Editing a 72-residue minibinder against an archaeal chorismate mutase domain-containing protein

The target, from Candidatus Bathyarchaeota archaeon (possibly one domain of the full protein): MYILSGGEVLTQNSELESLRREISAVTFEILDLCKKRLDIARRIAMIKLRANLPIEDPRIERDLKRGVIALCRERNLHEDFCDALLGLLIKESKRVQKEVMEHAYAQREAD

The starting binder: SRREENLAVLRRYRRFVDENPEAARFYEPQMLGYILRYRRAVRAGSPEAEEVLRQMSPEEREVLLAFMRYLQ

Here is the predicted structure of the unmutated complex.
Amino acid sequence: MYILSGGEVLTQNSELESLRREISAVTFEILDLCKKRLDIARRIAMIKLRANLPIEDPRIERDLKRGVIALCRERNLHEDFCDALLGLLIKESKRVQKEVMEHAYAQREAD
Amino acid sequence: SRREENLAVLRRYRRFVDENPEAARFYEPQMLGYILRYRRAVRAGSPEAEEVLRQMSPEEREVLLAFMRYLQ
């Protein structure tokens, strides 16, 4: 894209502002999906609690990583980015699941 | 409150497990119960402490006792 004149520069500044608004909106959508994912993780933790299952499931984690990397390649995303993002998502999901179990047992053994 | 004290102990256990990766598989619901009951029984001088240990596997006992030392 070339800048040809003052009028063209002004149009490009308006386009930049519009793209910045779009990036912001997409960022908020990502956070909303993170919340949804964590709400699902809390529901999973409740099931694990009732079934006396551990939080860690290396096989399920490995299968998820494999699927994410495959999708990453299909979308032309950098693999290091996808790996780092999935790592953050898994870490926060584990933290939330541990909180669910800790609060449940803290109350259960207080009764 | 007892709930708040229990929560504080379990958060210490999470930290202990994070620092000792070989204990990670013992971060599970039943073990959380053992920790709280054992600690309470020991602090009260109650014979229930032995009952809790008897319910546990040798590996679980090893982790529990290591955690009790960590709390010291």

The site combined a helical stretch of the target, from Lys98 to Ala110, with Leu49 and the loop around Asn52 to Ile55. The binder's first helix lay along that stretch, its connecting loop met the target loop, and its second helix reached from target Asn52 across Met101 and Tyr105 to Glu109.

All structures and outcomes here reflect how a prediction model saw the interface, and none was measured in a lab. Each candidate was made from, and compared with, the best design so far, called the reference. Edited positions always belong to the binder.

1. The first edit was p.Gln30Ile, early in the second helix, where glutamine hydrogen-bonded to target Asn52 through both backbone and side chain. Predicted binding was essentially unchanged, and the starting design remained the reference. Isoleucine kept the backbone bond, which suggests that the side-chain amide had added little.

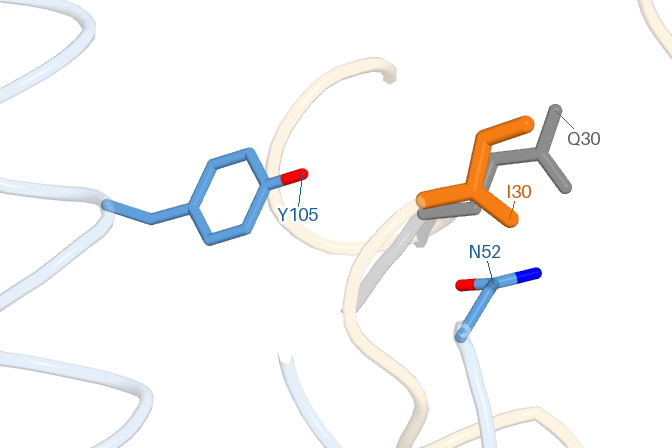
Close-up of p.Gln30Ile with target Asn52 and Tyr105, showing the old side chain in gray, the new one in orange and target residues in blue. These views use one predicted model apiece and draw its polar contacts as dashes; the text counts only contacts that most of the models share.

2. In the first helix, p.Arg14Trp replaced an arginine that lay against target Lys98 and formed a salt bridge with Glu102. Predicted binding was greatly improved, and this candidate became the reference. Tryptophan kept the Lys98 contact, reached target Ile55 and hydrogen-bonded to Glu102. Binder Arg11 took over the salt bridge, while binder Tyr27 traded target Glu102 for Pro54 and Glu56. The indole probably suited this spot because it could cover nonpolar surface between the target's loop and helix while still donating a hydrogen bond.

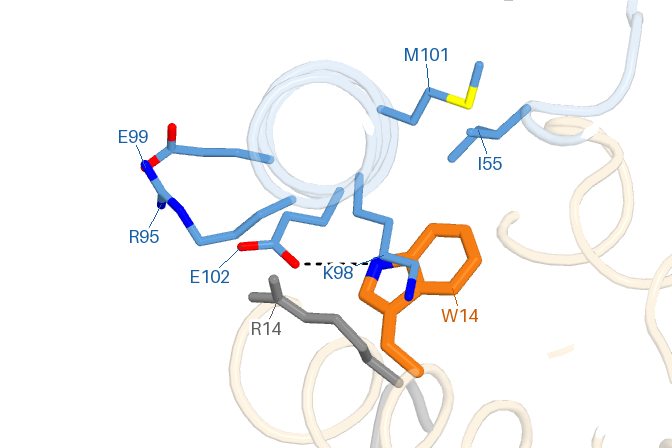
The p.Arg14Trp edit among target Ile55, Arg95, Lys98, Glu99, Met101 and Glu102.

3. Next came p.Asn6Met + p.Arg11His + p.Gln30Tyr. Asn6 had rested on target Ala106 and hydrogen-bonded to its backbone, Arg11 had paired with target Glu102, and Gln30 had bonded to target Asn52. Predicted binding was sharply reduced. The binder could no longer be placed reliably, so no new contacts could be read. Lost polar interactions are a plausible cause, but this candidate did not separate the edits.

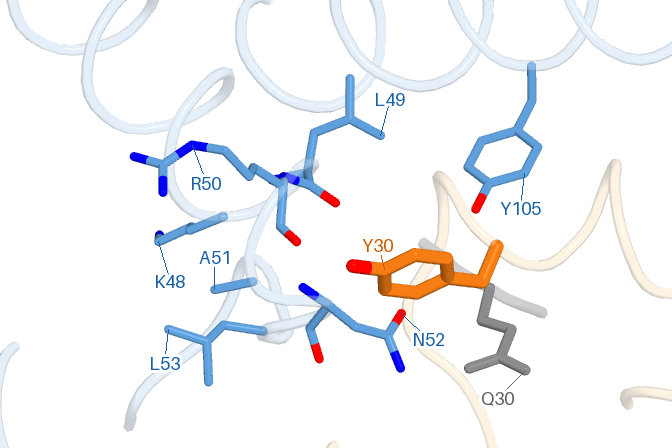
The p.Gln30Tyr edit, overlaid on the earlier pose, near target Leu49, Asn52, Leu53 and Tyr105.

4. With p.Asn6Tyr, only the asparagine bonded to the backbone of target Ala106 was changed. The result was a large reduction in predicted binding, with no dependable binding arrangement. A short amide fits where helices approach closely, and a bulky ring probably could not match that fit or its hydrogen bond.

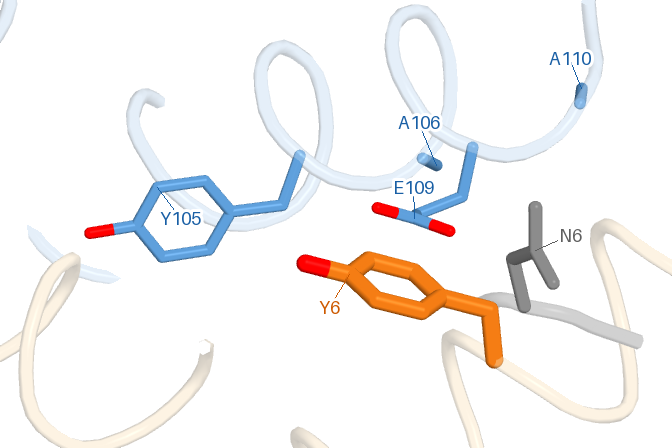
The p.Asn6Tyr edit beside target Tyr105, Ala106, Glu109 and Ala110.

5. The edit p.Leu32Val shortened a second-helix residue that sat against target Met101 and Tyr105. Predicted binding was greatly reduced, and the binder's position became uncertain. Valine may have been too short to reach this hydrophobic patch, and its branching near the backbone is also less favorable in a helix.

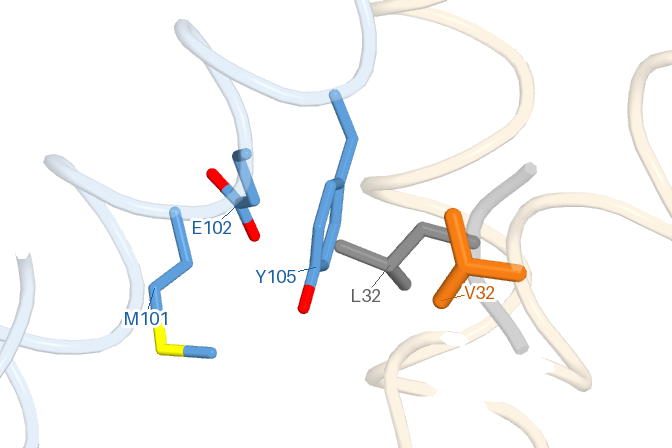
The p.Leu32Val edit with target Met101, Glu102 and Tyr105.

6. Further along that helix, p.Arg39His changed a residue with no persistent target contact. Predicted binding was reduced. Histidine made no lasting contact either, but binder Tyr27 lost its contacts with target Pro54, Glu56 and Lys98. The effect may have been indirect, since nothing at position 39 itself explained it.

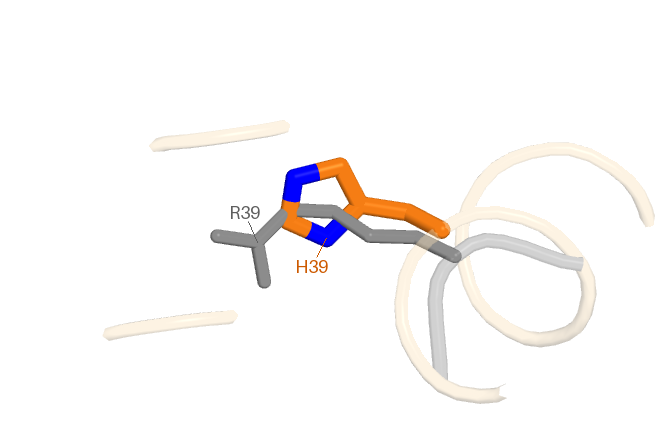
The p.Arg39His edit, with no target residue near enough to draw.

7. The candidate p.Arg37Phe swapped out a second-helix arginine that lay along target Glu109 and formed a salt bridge with it. This strongly reduced predicted binding and left no trustworthy model of the complex. Phenylalanine offers a carboxylate no charge partner, which is the likely reason.

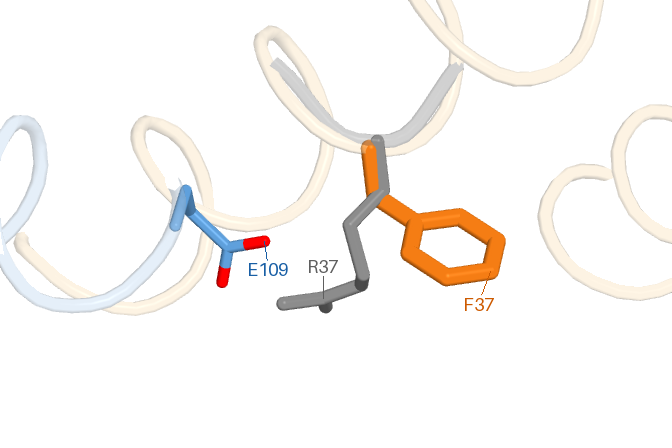
The p.Arg37Phe edit next to target Glu109.

8. In the binder loop, p.Tyr27Trp enlarged a ring that touched target Pro54, Ile55, Glu56 and Lys98. Predicted binding stayed about the same, so the edit was not kept. Tryptophan retained those neighbors and added target Lys94, but the extra coverage apparently brought little benefit.

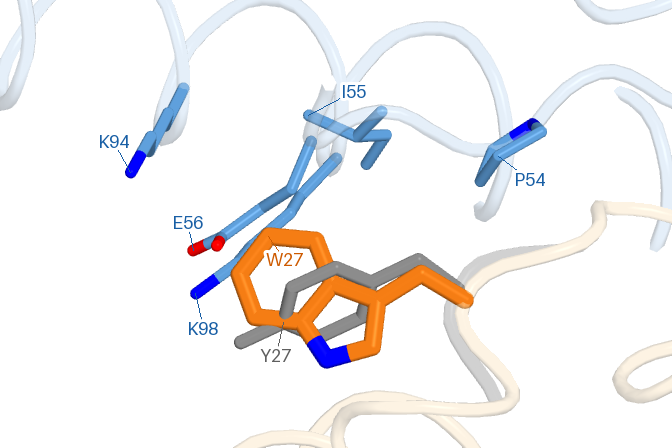
The p.Tyr27Trp edit with target Pro54, Ile55, Glu56, Lys94 and Lys98.

9. The combination p.Arg11Lys + p.Pro29Gln + p.Leu36Tyr involved both helices. Arg11 had paired with target Glu102, Pro29 had nestled among target Leu49, Asn52, Leu53 and Met101, and Leu36 had touched target Glu109. Predicted binding was heavily reduced, with no clear placement of the binder. Taking a compact, rigid proline out of a mostly nonpolar nook may have hurt, although either other edit could have been responsible.

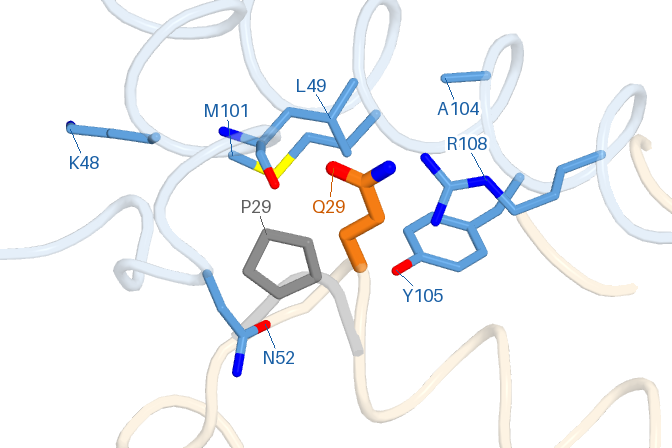
The p.Pro29Gln edit, overlaid on the earlier pose, near target Leu49, Asn52, Met101 and Tyr105.

10. On its own, p.Arg11Tyr replaced the first-helix arginine that bridged to target Glu102. Predicted binding was much reduced, and the modelled complex was too uncertain to interpret. This suggests that the salt bridge mattered once position 14 no longer supplied a positive charge.

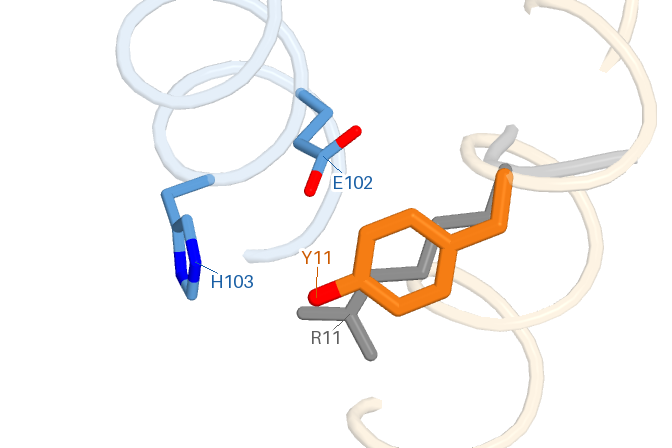
The p.Arg11Tyr edit, overlaid on the earlier pose, with target Glu102 and His103.

11. Around the end of the binder loop came p.Tyr27Leu + p.Glu28Arg + p.Gln30Ile. Tyr27 had touched target Pro54, Ile55, Glu56 and Lys98, Glu28 had rested on target Pro54, and Gln30 had bonded to target Asn52. Predicted binding was improved, and all three edits entered the reference. Leu27 only grazed Pro54, while Arg28 and Ile30 both lay against Asn52, with the backbone bond intact. Binder Arg25 and Phe26 now met target Glu56, the arginine through a salt bridge. The loop may have settled into a better fit. Since p.Gln30Ile had been neutral in the starting design, the other edits probably contributed, but neither was tested alone.

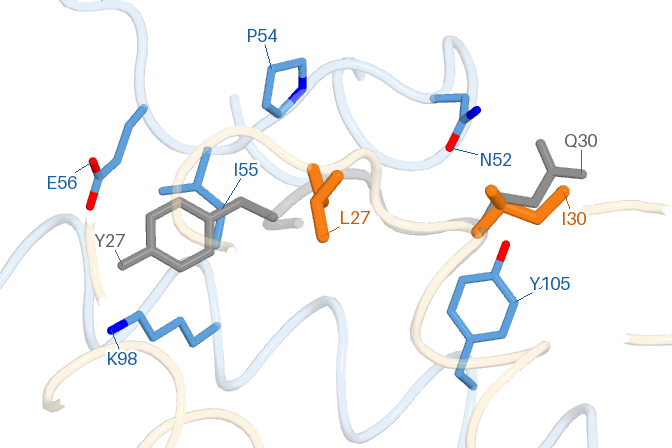
The p.Tyr27Leu and p.Gln30Ile edits with target Asn52, Pro54, Ile55, Glu56, Lys98 and Tyr105.

12. The candidate p.Leu7Ile + p.Pro29Tyr + p.Leu32Trp altered nonpolar interface residues. Leu7 had lain against target Glu102, His103 and Ala106, Pro29 in the nook by target Leu49, and Leu32 on target Met101 and Tyr105. A large reduction in predicted binding followed, and no reliable arrangement emerged. The big rings may have crowded each other near Met101, though the edit at position 7 could also have contributed.

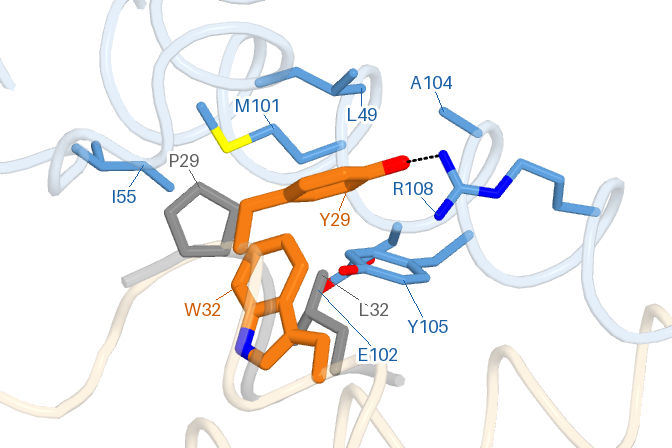
The p.Pro29Tyr and p.Leu32Trp edits near target Leu49, Ile55, Met101 and Tyr105.

13. Then came p.Arg3Gln + p.Trp14Asp + p.Leu32Phe. Arg3 had hydrogen-bonded to target His103 and Gln107, Trp14 had covered target Ile55, Lys98 and Glu102, and Leu32 had touched target Met101 and Tyr105. Predicted binding was reduced. Gln3 kept the bond to Gln107 but not His103, Asp14 put a negative charge beside Glu102, and Phe32 held the leucine's contacts while adding Glu102. Binder Asp18 and Arg25 lost their salt bridges to target Lys98 and Glu56, although the binder loop gained hydrogen bonds to the target loop. Charge repulsion and the missing indole plausibly outweighed those gains.

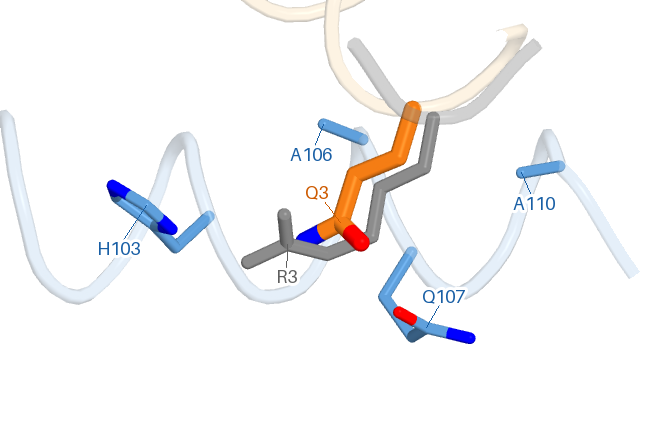
The p.Arg3Gln edit with target His103, Ala106, Gln107 and Ala110.

14. The single edit p.Trp14Val replaced the ring spanning target Ile55, Lys98 and Glu102. Predicted binding was greatly reduced, leaving the binder without a well-defined position. Hydrophobicity alone seemed insufficient, as valine lacks the indole's reach and hydrogen-bond donor. The contacts did not explain why the preceding candidate, with aspartate here, suffered less.

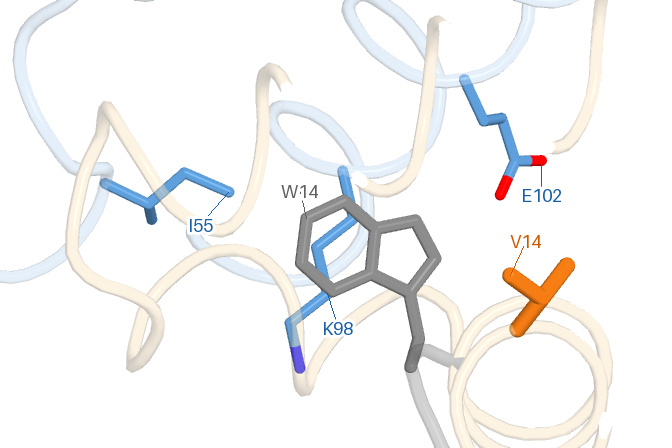
The p.Trp14Val edit, overlaid on the earlier pose, with target Ile55, Lys98 and Glu102.

15. In p.Arg2Asn + p.Leu10Trp + p.Leu36Thr, the original residues had touched target Ala110, Glu102 and Glu109, respectively. Predicted binding was sharply reduced. Asn2 made no lasting contact, Thr36 still met Glu109, and Trp10 spread over target Glu102, Tyr105, Ala106 and Glu109. Binder Arg3 lost its hydrogen bonds to target His103 and Gln107. One reading is that the larger ring wedged the start of the first helix away from the target, but the edits were not separated.

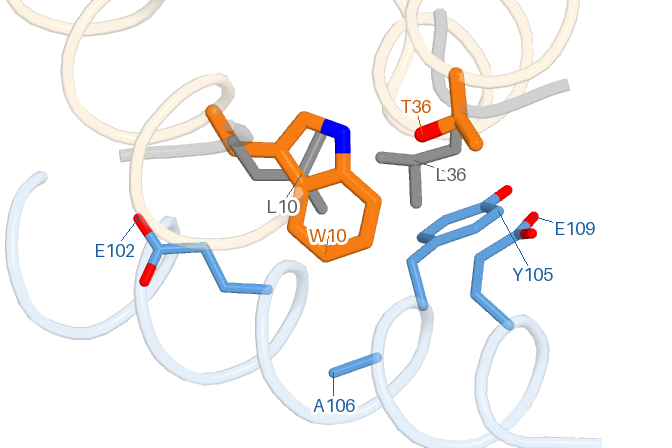
The p.Leu10Trp and p.Leu36Thr edits with target Glu102, Tyr105, Ala106 and Glu109.

16. Another candidate combined p.Arg3Asn + p.Arg25His + p.Leu36His. Arg3 had bonded to target His103 and Gln107, Arg25 had paired with target Glu56 while lying near the like-charged Lys94, and Leu36 had rested on target Glu109. Together they strongly reduced predicted binding, and the binder could not be positioned with confidence. The shorter replacements may have failed to reach the arginines' partners.

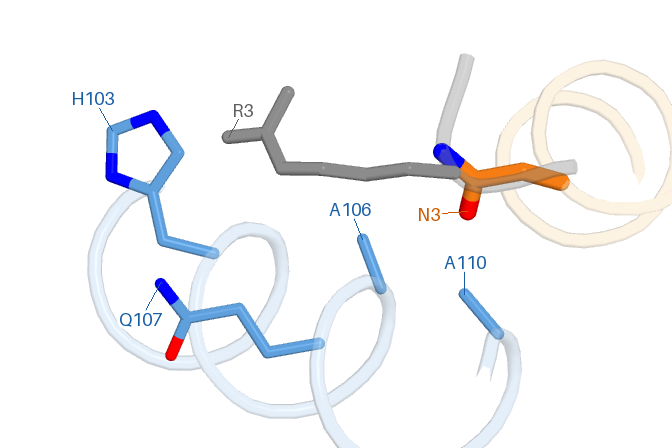
The p.Arg3Asn edit beside target His103, Ala106, Gln107 and Ala110.

17. The edits p.Leu10Arg + p.Arg25Met + p.Leu32Phe changed the leucine against target Glu102, the arginine paired with target Glu56, and the leucine on target Met101 and Tyr105. Predicted binding was greatly reduced, with no interpretable complex. Phe32 had been compatible with a defined interface in candidate 13, so suspicion falls more on a charge crowded in at position 10 or the lost loop salt bridge, though neither was isolated.

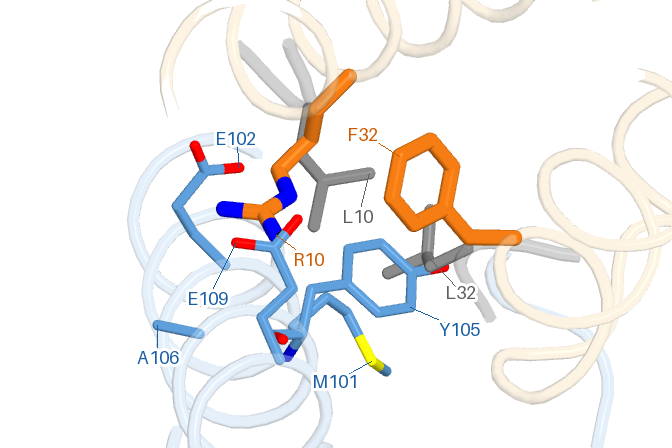
The p.Leu10Arg and p.Leu32Phe edits with target Met101, Glu102, Tyr105, Ala106 and Glu109.

The best design overall was candidate 11, carrying p.Arg14Trp + p.Tyr27Leu + p.Glu28Arg + p.Gln30Ile. Its predicted binding was greatly improved over the start, and its interface was modelled with confidence.

Its sequence: SRREENLAVLRRYWRFVDENPEAARFLRPIMLGYILRYRRAVRAGSPEAEEVLRQMSPEEREVLLAFMRYLQ

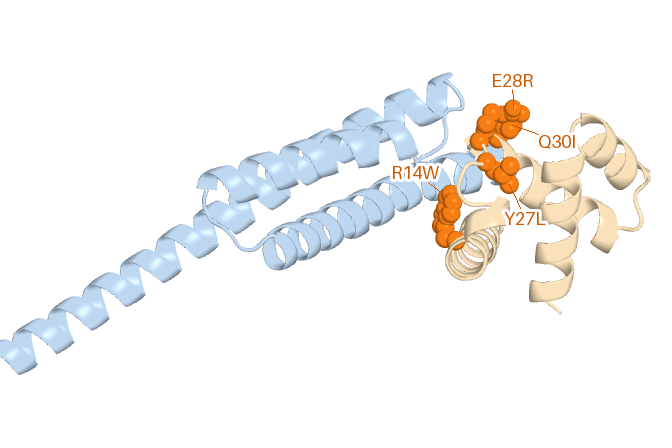
The whole final complex, with the target in pale blue, the binder in pale orange and side chains that differ from the start as orange spheres.

For this target, the predictions favored tryptophan at binder position 14, spanning target Ile55 and Lys98 and hydrogen-bonding to Glu102. Single edits also supported keeping a small polar Asn6 against target Ala106, Leu32 on target Met101 and Tyr105, and arginines at binder positions 11 and 37 opposite target Glu102 and Glu109. Combined edits gave less direct support for binder Arg3, Leu10 and Pro29, and for a loop that brought Arg25 to target Glu56 and Arg28 to target Asn52. At binder position 30, the backbone hydrogen bond seemed to matter more than the amide side chain.

The predictions disfavored shrinking binder positions 14 and 32, replacing the salt-bridging arginines with aromatics, and putting a large ring at position 6 or, less certainly, at 10 and 29. Touching more of the target was not enough to improve predicted binding, and even binder Arg39, which made no lasting contact, was better left in place than changed to histidine.